Biochemist: The target is a YozE SAM-like domain-containing protein from Sphingomonas.

Target sequence: MTDHDDDQQEPRPAFGQWLVTQKDRNDLVGQLAIGAVADRRFPRNGDPEAVRKHLSAMQAEGDMFAAVDDAESDWLSA

Starting nanobody, numbered sequentially along its chain: QLQLQESGPGLVKPSETLSLTCTVSGGSVSAAYQLWGWIRQPPGKGLEWIGHIILLVSTDYEPSLENRVTISVDTSKNQFSLKLSSVTAADTAVYYCARFLGRDLFDHRGQGTLVTVSS

Structure prediction before any mutation:
């Protein structure tokens, strides 16, 4: 019976869904989040690798990939 | 290594359009999700955010300026620009171009250029 498992805690949202909630930060994760909110093609239901693929296709620079690394760490700790 | 430099006329007549250009070196204006934009500091006042652009994605402007402001990018020259129409004396300020990390924070800024609106 699954209703007694850890279902009292909300499941972690998809990385892309979580990331768009970070747009008010004043760091590179905030910059990435602002872009993600505005970009209609952003993989909102994606995991960190889907986001990295998207950024690679858009020819993102190393700062944005570092921002994904930082964001992933924060997402996993949330 | 990333450097930003403002250029444009320092004197603009009332009702005309203020036009400034920012030349970027040591980086690309077309880099994905980079926020390029403008701030200003009127005499005796603090810094005021004007707006920023993410190339091919979005623009965002200070609401009180939105109907007078345009920020655009010229990828062939690695530049971005500000046009502020219908200026008055209240638009006299030191104008800075910048790379933003979010709405209110920048990690690189030009040295600034004074624009005076005067008859």

Structural biologist: All structures and binding effects here are computed, not measured.

Biochemist: The first step is A31K/L101S. Binder Ala31 in CDR1 touches target Glu61, and Leu101 in CDR3 rests on target Asp27 and Leu28. Is this an improvement over the start?

Structural biologist: Yes, a predicted improvement, and it becomes the running best. Lys31 still meets Glu61, while Ser101 only grazes the target. Binder Arg99 loses its salt bridge to target Asp63, but the binder backbone gains hydrogen bonds from Arg103 to target Arg25 and Asn26, and from Leu105 to Asn26. The smaller serine may let CDR3 settle closer, though neither edit is tested alone.

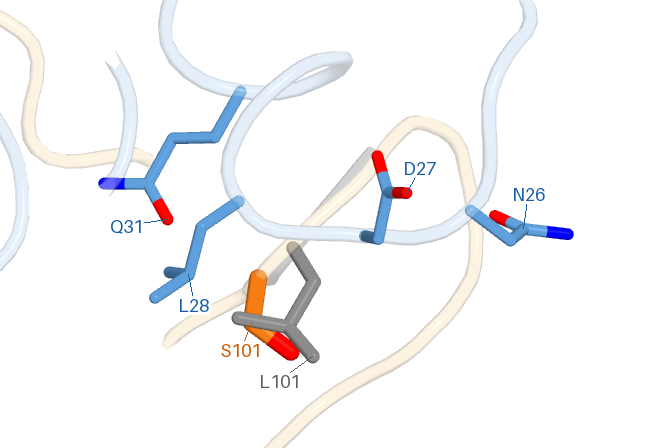
L101S, with the old side chain gray, the new one orange, and target Asn26, Asp27, Leu28 and Gln31 blue. These views use one predicted model apiece and draw its polar contacts as dashes; only those that persist from model to model count as bonds in the text.

Biochemist: Next is Y33N/R103N. Binder Tyr33 in CDR1 sits among target Leu32, Gly35, Ala36, Leu55, Met58 and Met64, hydrogen-bonding to Asp39 and, through backbone, Gln31. Binder Arg103 has those backbone bonds and a salt bridge to target Asp24. What's the effect on binding?

Structural biologist: Strongly negative in the prediction, with no reliable pose. Asparagine probably cannot fill the ring's largely hydrophobic pocket, and removing the arginine may add to the cost.

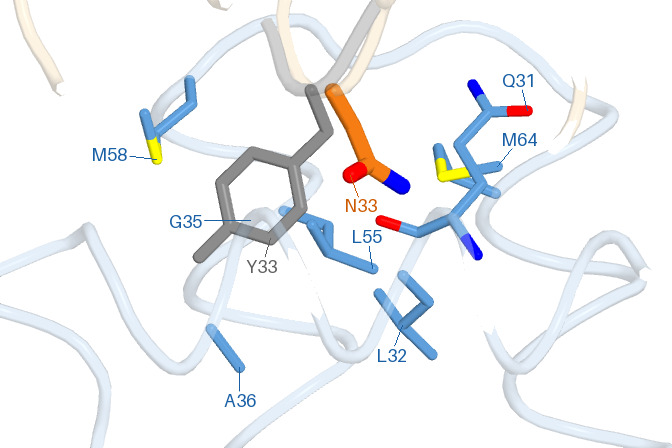
Y33N overlaid on the earlier pose, near target Leu32, Leu55 and Met64.

Biochemist: Take K31A/A32V/Q34I, all in CDR1. Lys31 contacts target Glu61, Ala32 meets target Met58 and Ala60, and Gln34 brushes target Gln31 and Glu61. Would this outcompete the running best?

Structural biologist: No, it is expected to lose. Ala31 hardly reaches Glu61, while the other two keep their contacts. Removing a positive charge beside an acidic residue may be the cost.

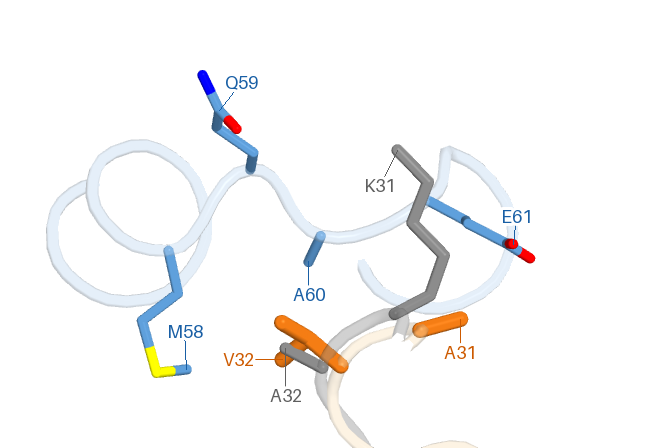
A32V and K31A beside target Met58, Ala60 and Glu61.

Biochemist: Now A32V/Q34Y/G102K. Binder Ala32 and Gln34 sit as before, and Gly102 in CDR3 skims the target around Asn26. Stronger or weaker?

Structural biologist: Much stronger, by prediction, so this is the new running best. Val32 keeps alanine's partners. Tyr34 lies against target Gln31 and hydrogen-bonds to Asp63, which also gains a salt bridge from binder Lys31. Lys102 hydrogen-bonds to target Asn26 and the Asp24 backbone. Together these polar links seem to outweigh some lost contacts with target Gln31 and Ile34.

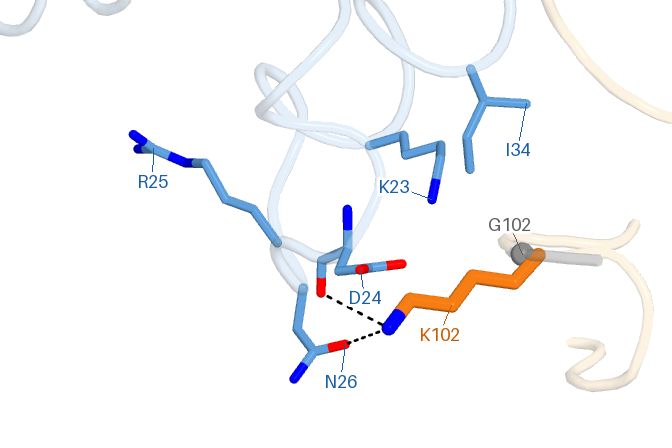
G102K near target Asp24 and Asn26, with the old binder overlaid on the new pose.

Biochemist: K31N/Y34S changes both binder residues that bond to target Asp63. Does it lose affinity?

Structural biologist: Yes, predicted affinity falls sharply. Neither replacement reaches Asp63, and the pose shifts, moving binder Val32 from target Met58 and Ala60 to Gly35. The bonds to Asp63 probably help hold CDR1 in place.

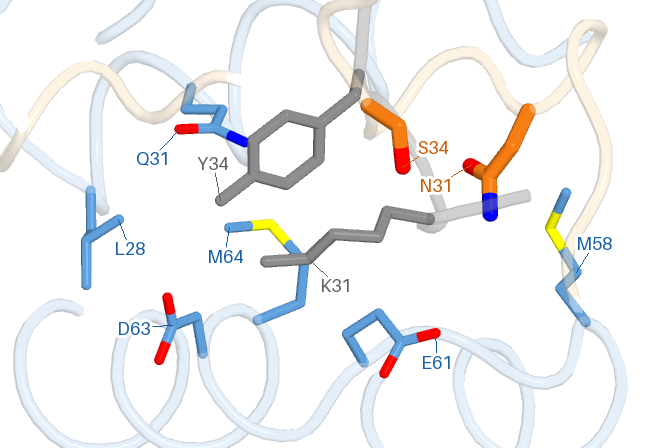
Y34S and K31N with target Gln31, Glu61 and Asp63.

Biochemist: In K31D/Y33R, the lysine faces target Glu61 and Asp63, and the tyrosine fills the pocket. Is it an improvement on the running best?

Structural biologist: No, a long way backward in the modelling, with no trustworthy pose. Aspartate likely repels the acidic pair, while arginine would bring charge among hydrophobic side chains.

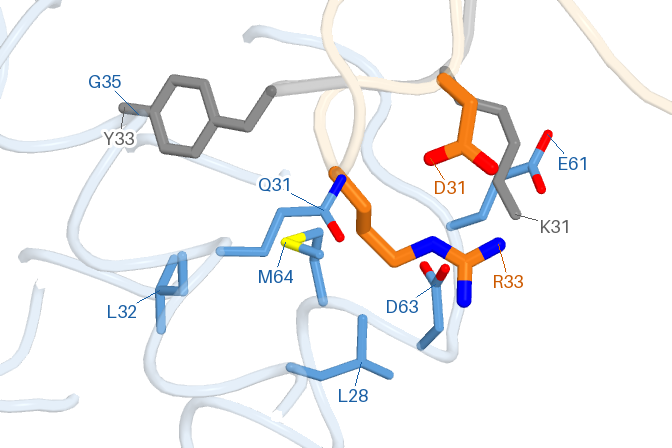
Y33R and K31D overlaid on the earlier pose, near target Leu32, Glu61 and Asp63.

Biochemist: Y33T/Y34V replaces the tyrosines bonded to target Asp39 and Asp63. What's the effect?

Structural biologist: Very negative, as computed, and the binder has no dependable placement. These short, branched side chains presumably cannot match the rings' reach.

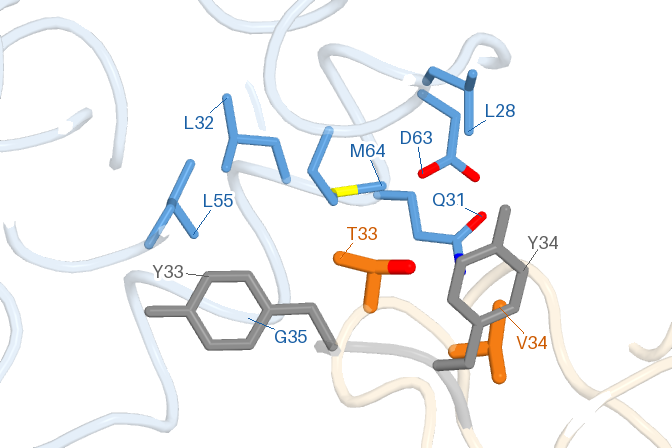
Y33T and Y34V overlaid on the earlier pose, near target Gln31, Leu55 and Asp63.

Biochemist: Y33H/I54L changes the pocket tyrosine and a CDR2 isoleucine that grazes target Gly35 and Ala38. Would it outcompete the running best?

Structural biologist: No, it is predicted to lose heavily, and no clear pose emerges. Histidine is aromatic, but perhaps too small and polar for this pocket.

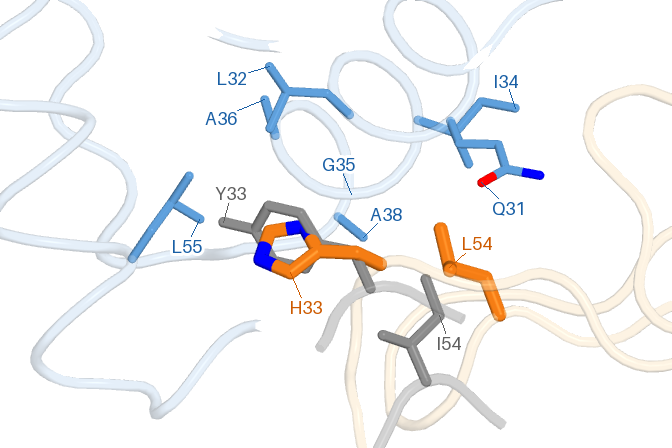
Y33H and I54L beside target Leu32, Gly35 and Ala38.

Biochemist: Consider V32W/Y33T/K102H. Binder Val32 touches target Met58 and Ala60, Tyr33 occupies the pocket, and Lys102 bonds to target Asp24 and Asn26. Stronger or weaker?

Structural biologist: Far weaker in the prediction, with a pose too uncertain to read. An underfilled pocket is a plausible cause, though the other edits may contribute.

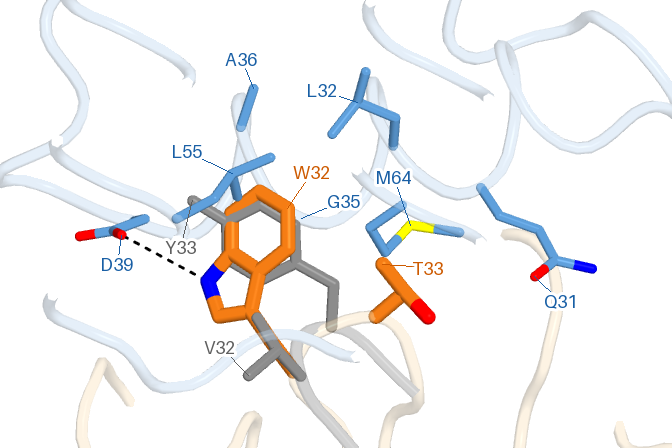
Y33T and V32W near target Leu32, Asp39 and Leu55.

Biochemist: Y33A/Y34D/S101G alters the pocket tyrosine, the tyrosine on target Asp63, and a serine brushing target Ile34. Is affinity lost?

Structural biologist: Yes, a large loss is expected, and there is no credible pose. Alanine would leave the pocket mostly empty, and aspartate may repel Asp63.

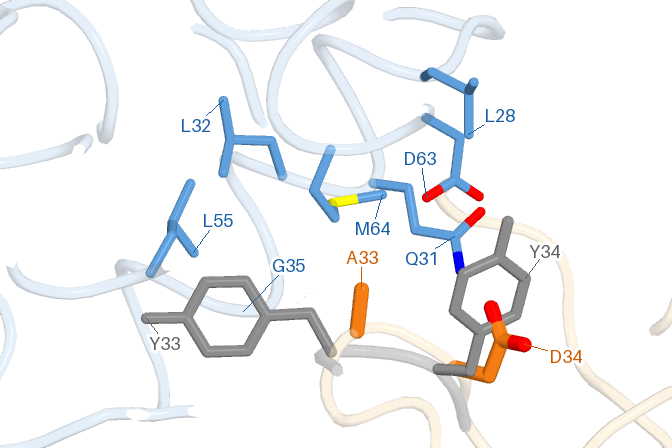
Y33A and Y34D overlaid on the earlier pose, near target Leu32, Leu55 and Asp63.

Biochemist: Y33M/K102Y swaps the pocket residue and the lysine bonded to target Asp24 and Asn26. Is that an improvement?

Structural biologist: No, a major predicted setback, without a settled pose. Methionine is hydrophobic but lacks tyrosine's flat ring and hydroxyl, which may matter alongside the lysine's bonds.

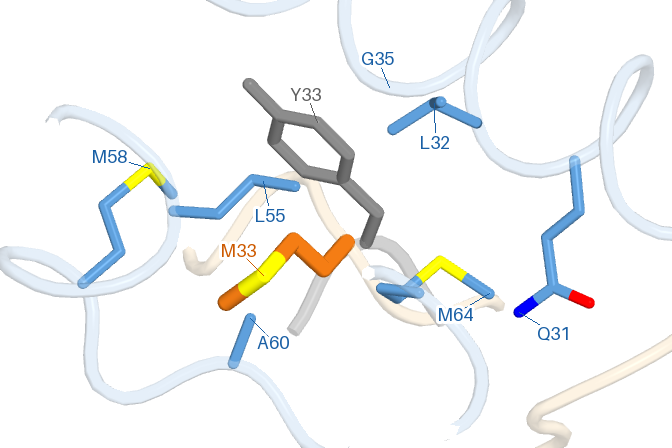
Y33M among target Leu32, Leu55, Met58 and Met64.

Biochemist: With K31R/I54A, the lysine starts against target Glu61 and Asp63, and the isoleucine just reaches target Gly35 and Ala38. What's the effect?

Structural biologist: Markedly negative, by prediction. Arg31 forms salt bridges to both acids, while Ala54 makes no lasting contact and binder Leu35 leaves target Ile34. Binder Ile54 might support neighbouring residues, but the contacts don't explain so large a drop.

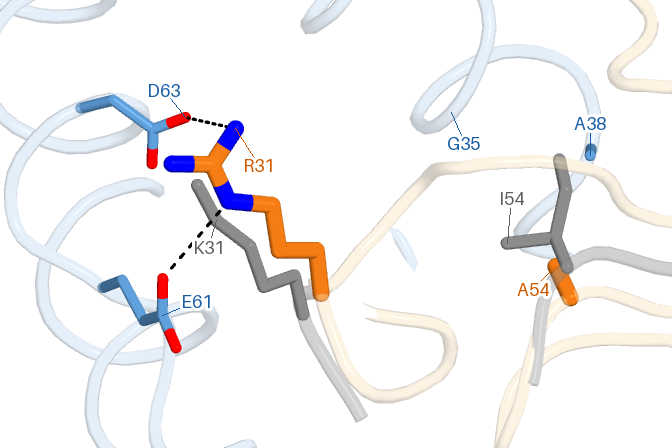
K31R and I54A with target Gly35, Ala38, Glu61 and Asp63.

Biochemist: Then V32M/Y34F/L35I, in CDR1. The valine meets target Met58 and Ala60, the tyrosine target Gln31 and Asp63, and the leucine target Ile34. Would it outcompete the running best?

Structural biologist: No, it is expected to trail far behind. Met32 adds target Leu55, while binder Tyr33 loses Leu55 and Met58, suggesting competition for space. Phe34 lacks the hydroxyl for Asp63, Ile35 scarcely reaches target Ile34, and binder Lys31 loses its packing against Glu61.

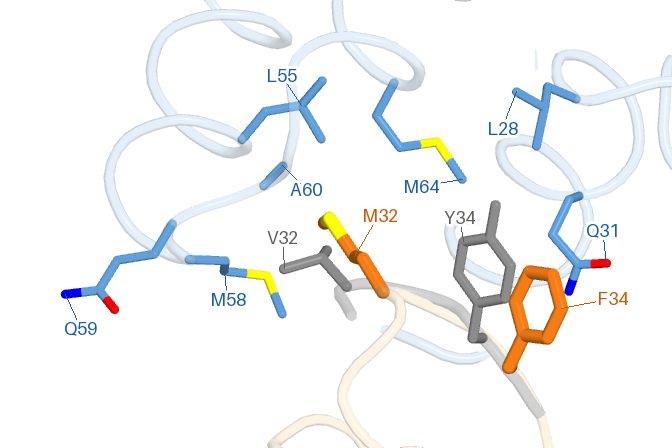
V32M and Y34F near target Gln31, Leu55 and Met58.

Biochemist: Y33T/K102A changes the ring in the pocket and the lysine on target Asp24 and Asn26. Stronger or weaker?

Structural biologist: Much weaker, as modelled, with no convincing pose. Shortening both side chains probably loosens two separate attachment points.

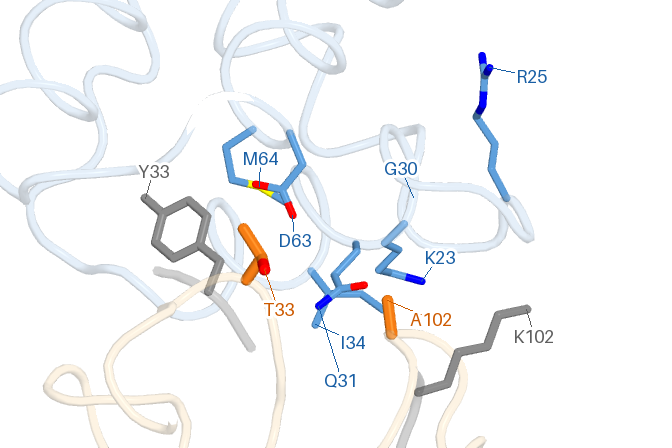
Y33T and K102A overlaid on the earlier pose, near target Arg25, Gln31 and Met64.

Biochemist: In V57L/D104G, Val57 of CDR2 rests on target Ala38 and Asp39, while Asp104 of CDR3 has no stable target contact. Does it lose affinity?

Structural biologist: No, it gains predicted affinity and becomes the running best. Leu57 keeps the same partners, Gly104 still has none, and binder Tyr33 regains its backbone hydrogen bond to target Gln31. Leucine may fit more snugly, or losing a negative charge may suit this acidic target; the contacts don't decide it.

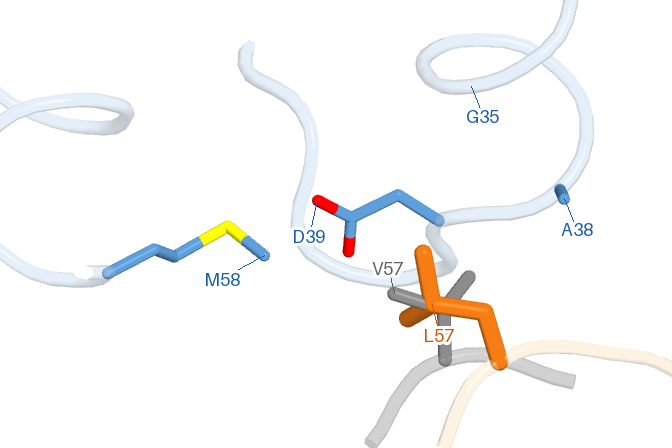
V57L beside target Ala38 and Asp39.

Biochemist: Now Y34Q/L57G. Binder Tyr34 lies against target Gln31, Asp63 and Met64, and Leu57 against target Ala38 and Asp39. Is this an improvement?

Structural biologist: No, the prediction is far worse. Gln34 only brushes Gln31, without the Asp63 hydrogen bond, and Gly57 loses contact. Both edits apparently strip packing from around the pocket.

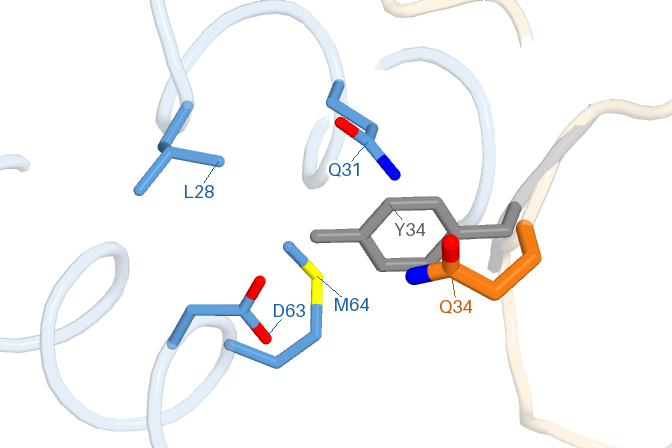
Y34Q with target Gln31, Asp63 and Met64.

Biochemist: Y34Q/L57K starts from those same residues and contacts. What's the effect?

Structural biologist: Negative, though the predicted loss is smaller than with glycine. Gln34 again just grazes the target and Lys57 finds no steady partner, but binder Ile54 and Leu55 now meet target Ala38, the latter also Asp39. That may partly compensate.

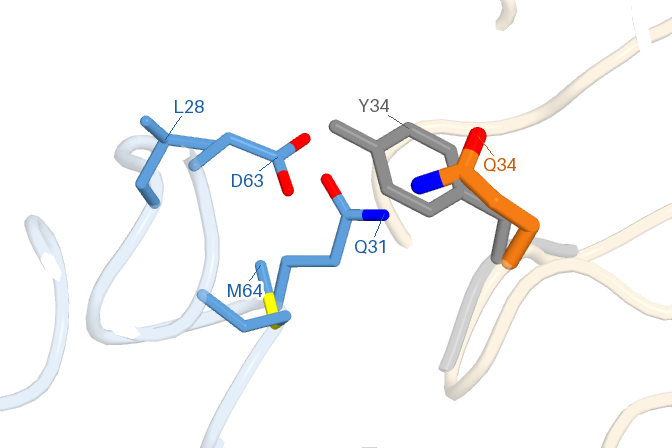
Y34Q near target Leu28, Gln31 and Asp63.

Biochemist: Y33F/Y34F/S101T changes the tyrosines bonded to target Asp39 and Asp63, plus the serine skimming target Gln31 and Ile34. Would it outcompete the running best?

Structural biologist: No, it is predicted to lose badly, with no reliable placement. Both rings remain, which suggests the hydroxyls matter, although the threonine could share the blame.

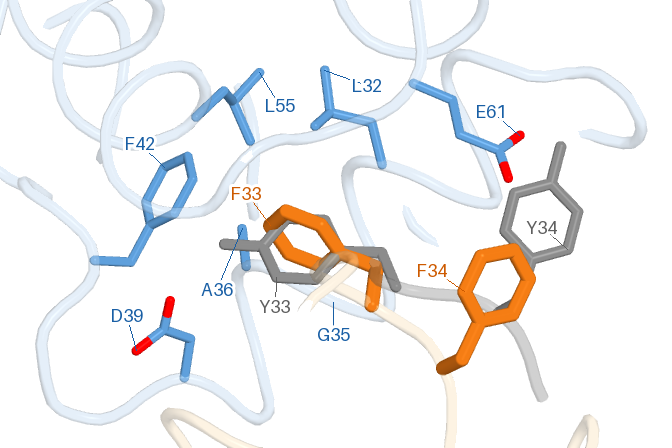
Y33F and Y34F near target Leu32, Asp39 and Glu61.

Biochemist: Y33H/Y34D/S58K replaces the same tyrosines and a CDR2 serine lightly touching target Ala38. Stronger or weaker?

Structural biologist: Far weaker, as computed, and the pose is unresolved. Histidine may fit the pocket poorly, while aspartate would face the like charge of target Asp63.

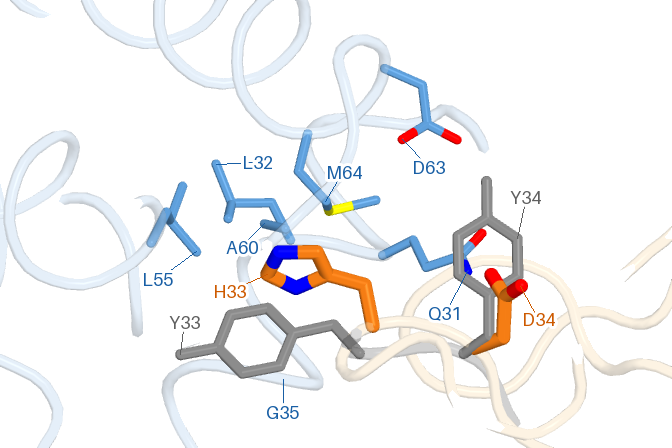
Y33H and Y34D overlaid on the earlier pose, near target Leu32, Leu55 and Asp63.

Biochemist: Which design is best overall?

Structural biologist: The one carrying A31K/A32V/Q34Y/V57L/L101S/G102K/D104G. It is predicted to bind far better than the start, with a confidently modelled interface.

Its sequence: QLQLQESGPGLVKPSETLSLTCTVSGGSVSKVYYLWGWIRQPPGKGLEWIGHIILLLSTDYEPSLENRVTISVDTSKNQFSLKLSSVTAADTAVYYCARFSKRGLFDHRGQGTLVTVSS

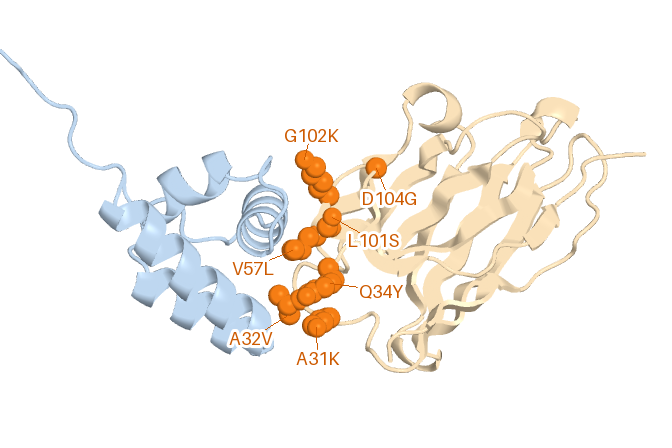
The final complex, with the target pale blue, the binder pale orange and side chains that differ from the start as orange spheres.

Biochemist: So what does this target want from a binder?

Structural biologist: The predictions favor an interface centred on two CDR1 tyrosines. Tyr33 fills the hydrophobic pocket between the target's helices and hydrogen-bonds to Asp39. Every variant replacing it loses a reliable pose, though each carries other edits too. Tyr34 covers target Gln31 and Met64 and offers its hydroxyl to Asp63.

Around them, the favored binder has Lys31 pairing with target Glu61 and Asp63, a compact Val32 against target Met58 and Ala60, Leu35 on target Ile34, and an aliphatic Leu57 on target Ala38 and Asp39. In CDR3, small residues at 101 and 104 accompany Lys102, which donates hydrogen bonds to the target loop at Asp24 and Asn26.

The predictions argue against shrinking the tyrosines or removing their hydroxyls, placing acids at binder positions 31 or 34, crowding position 32, and cutting back the side chains at 54 or 57. These preferences are inferred from combined edits, so each position's share remains uncertain.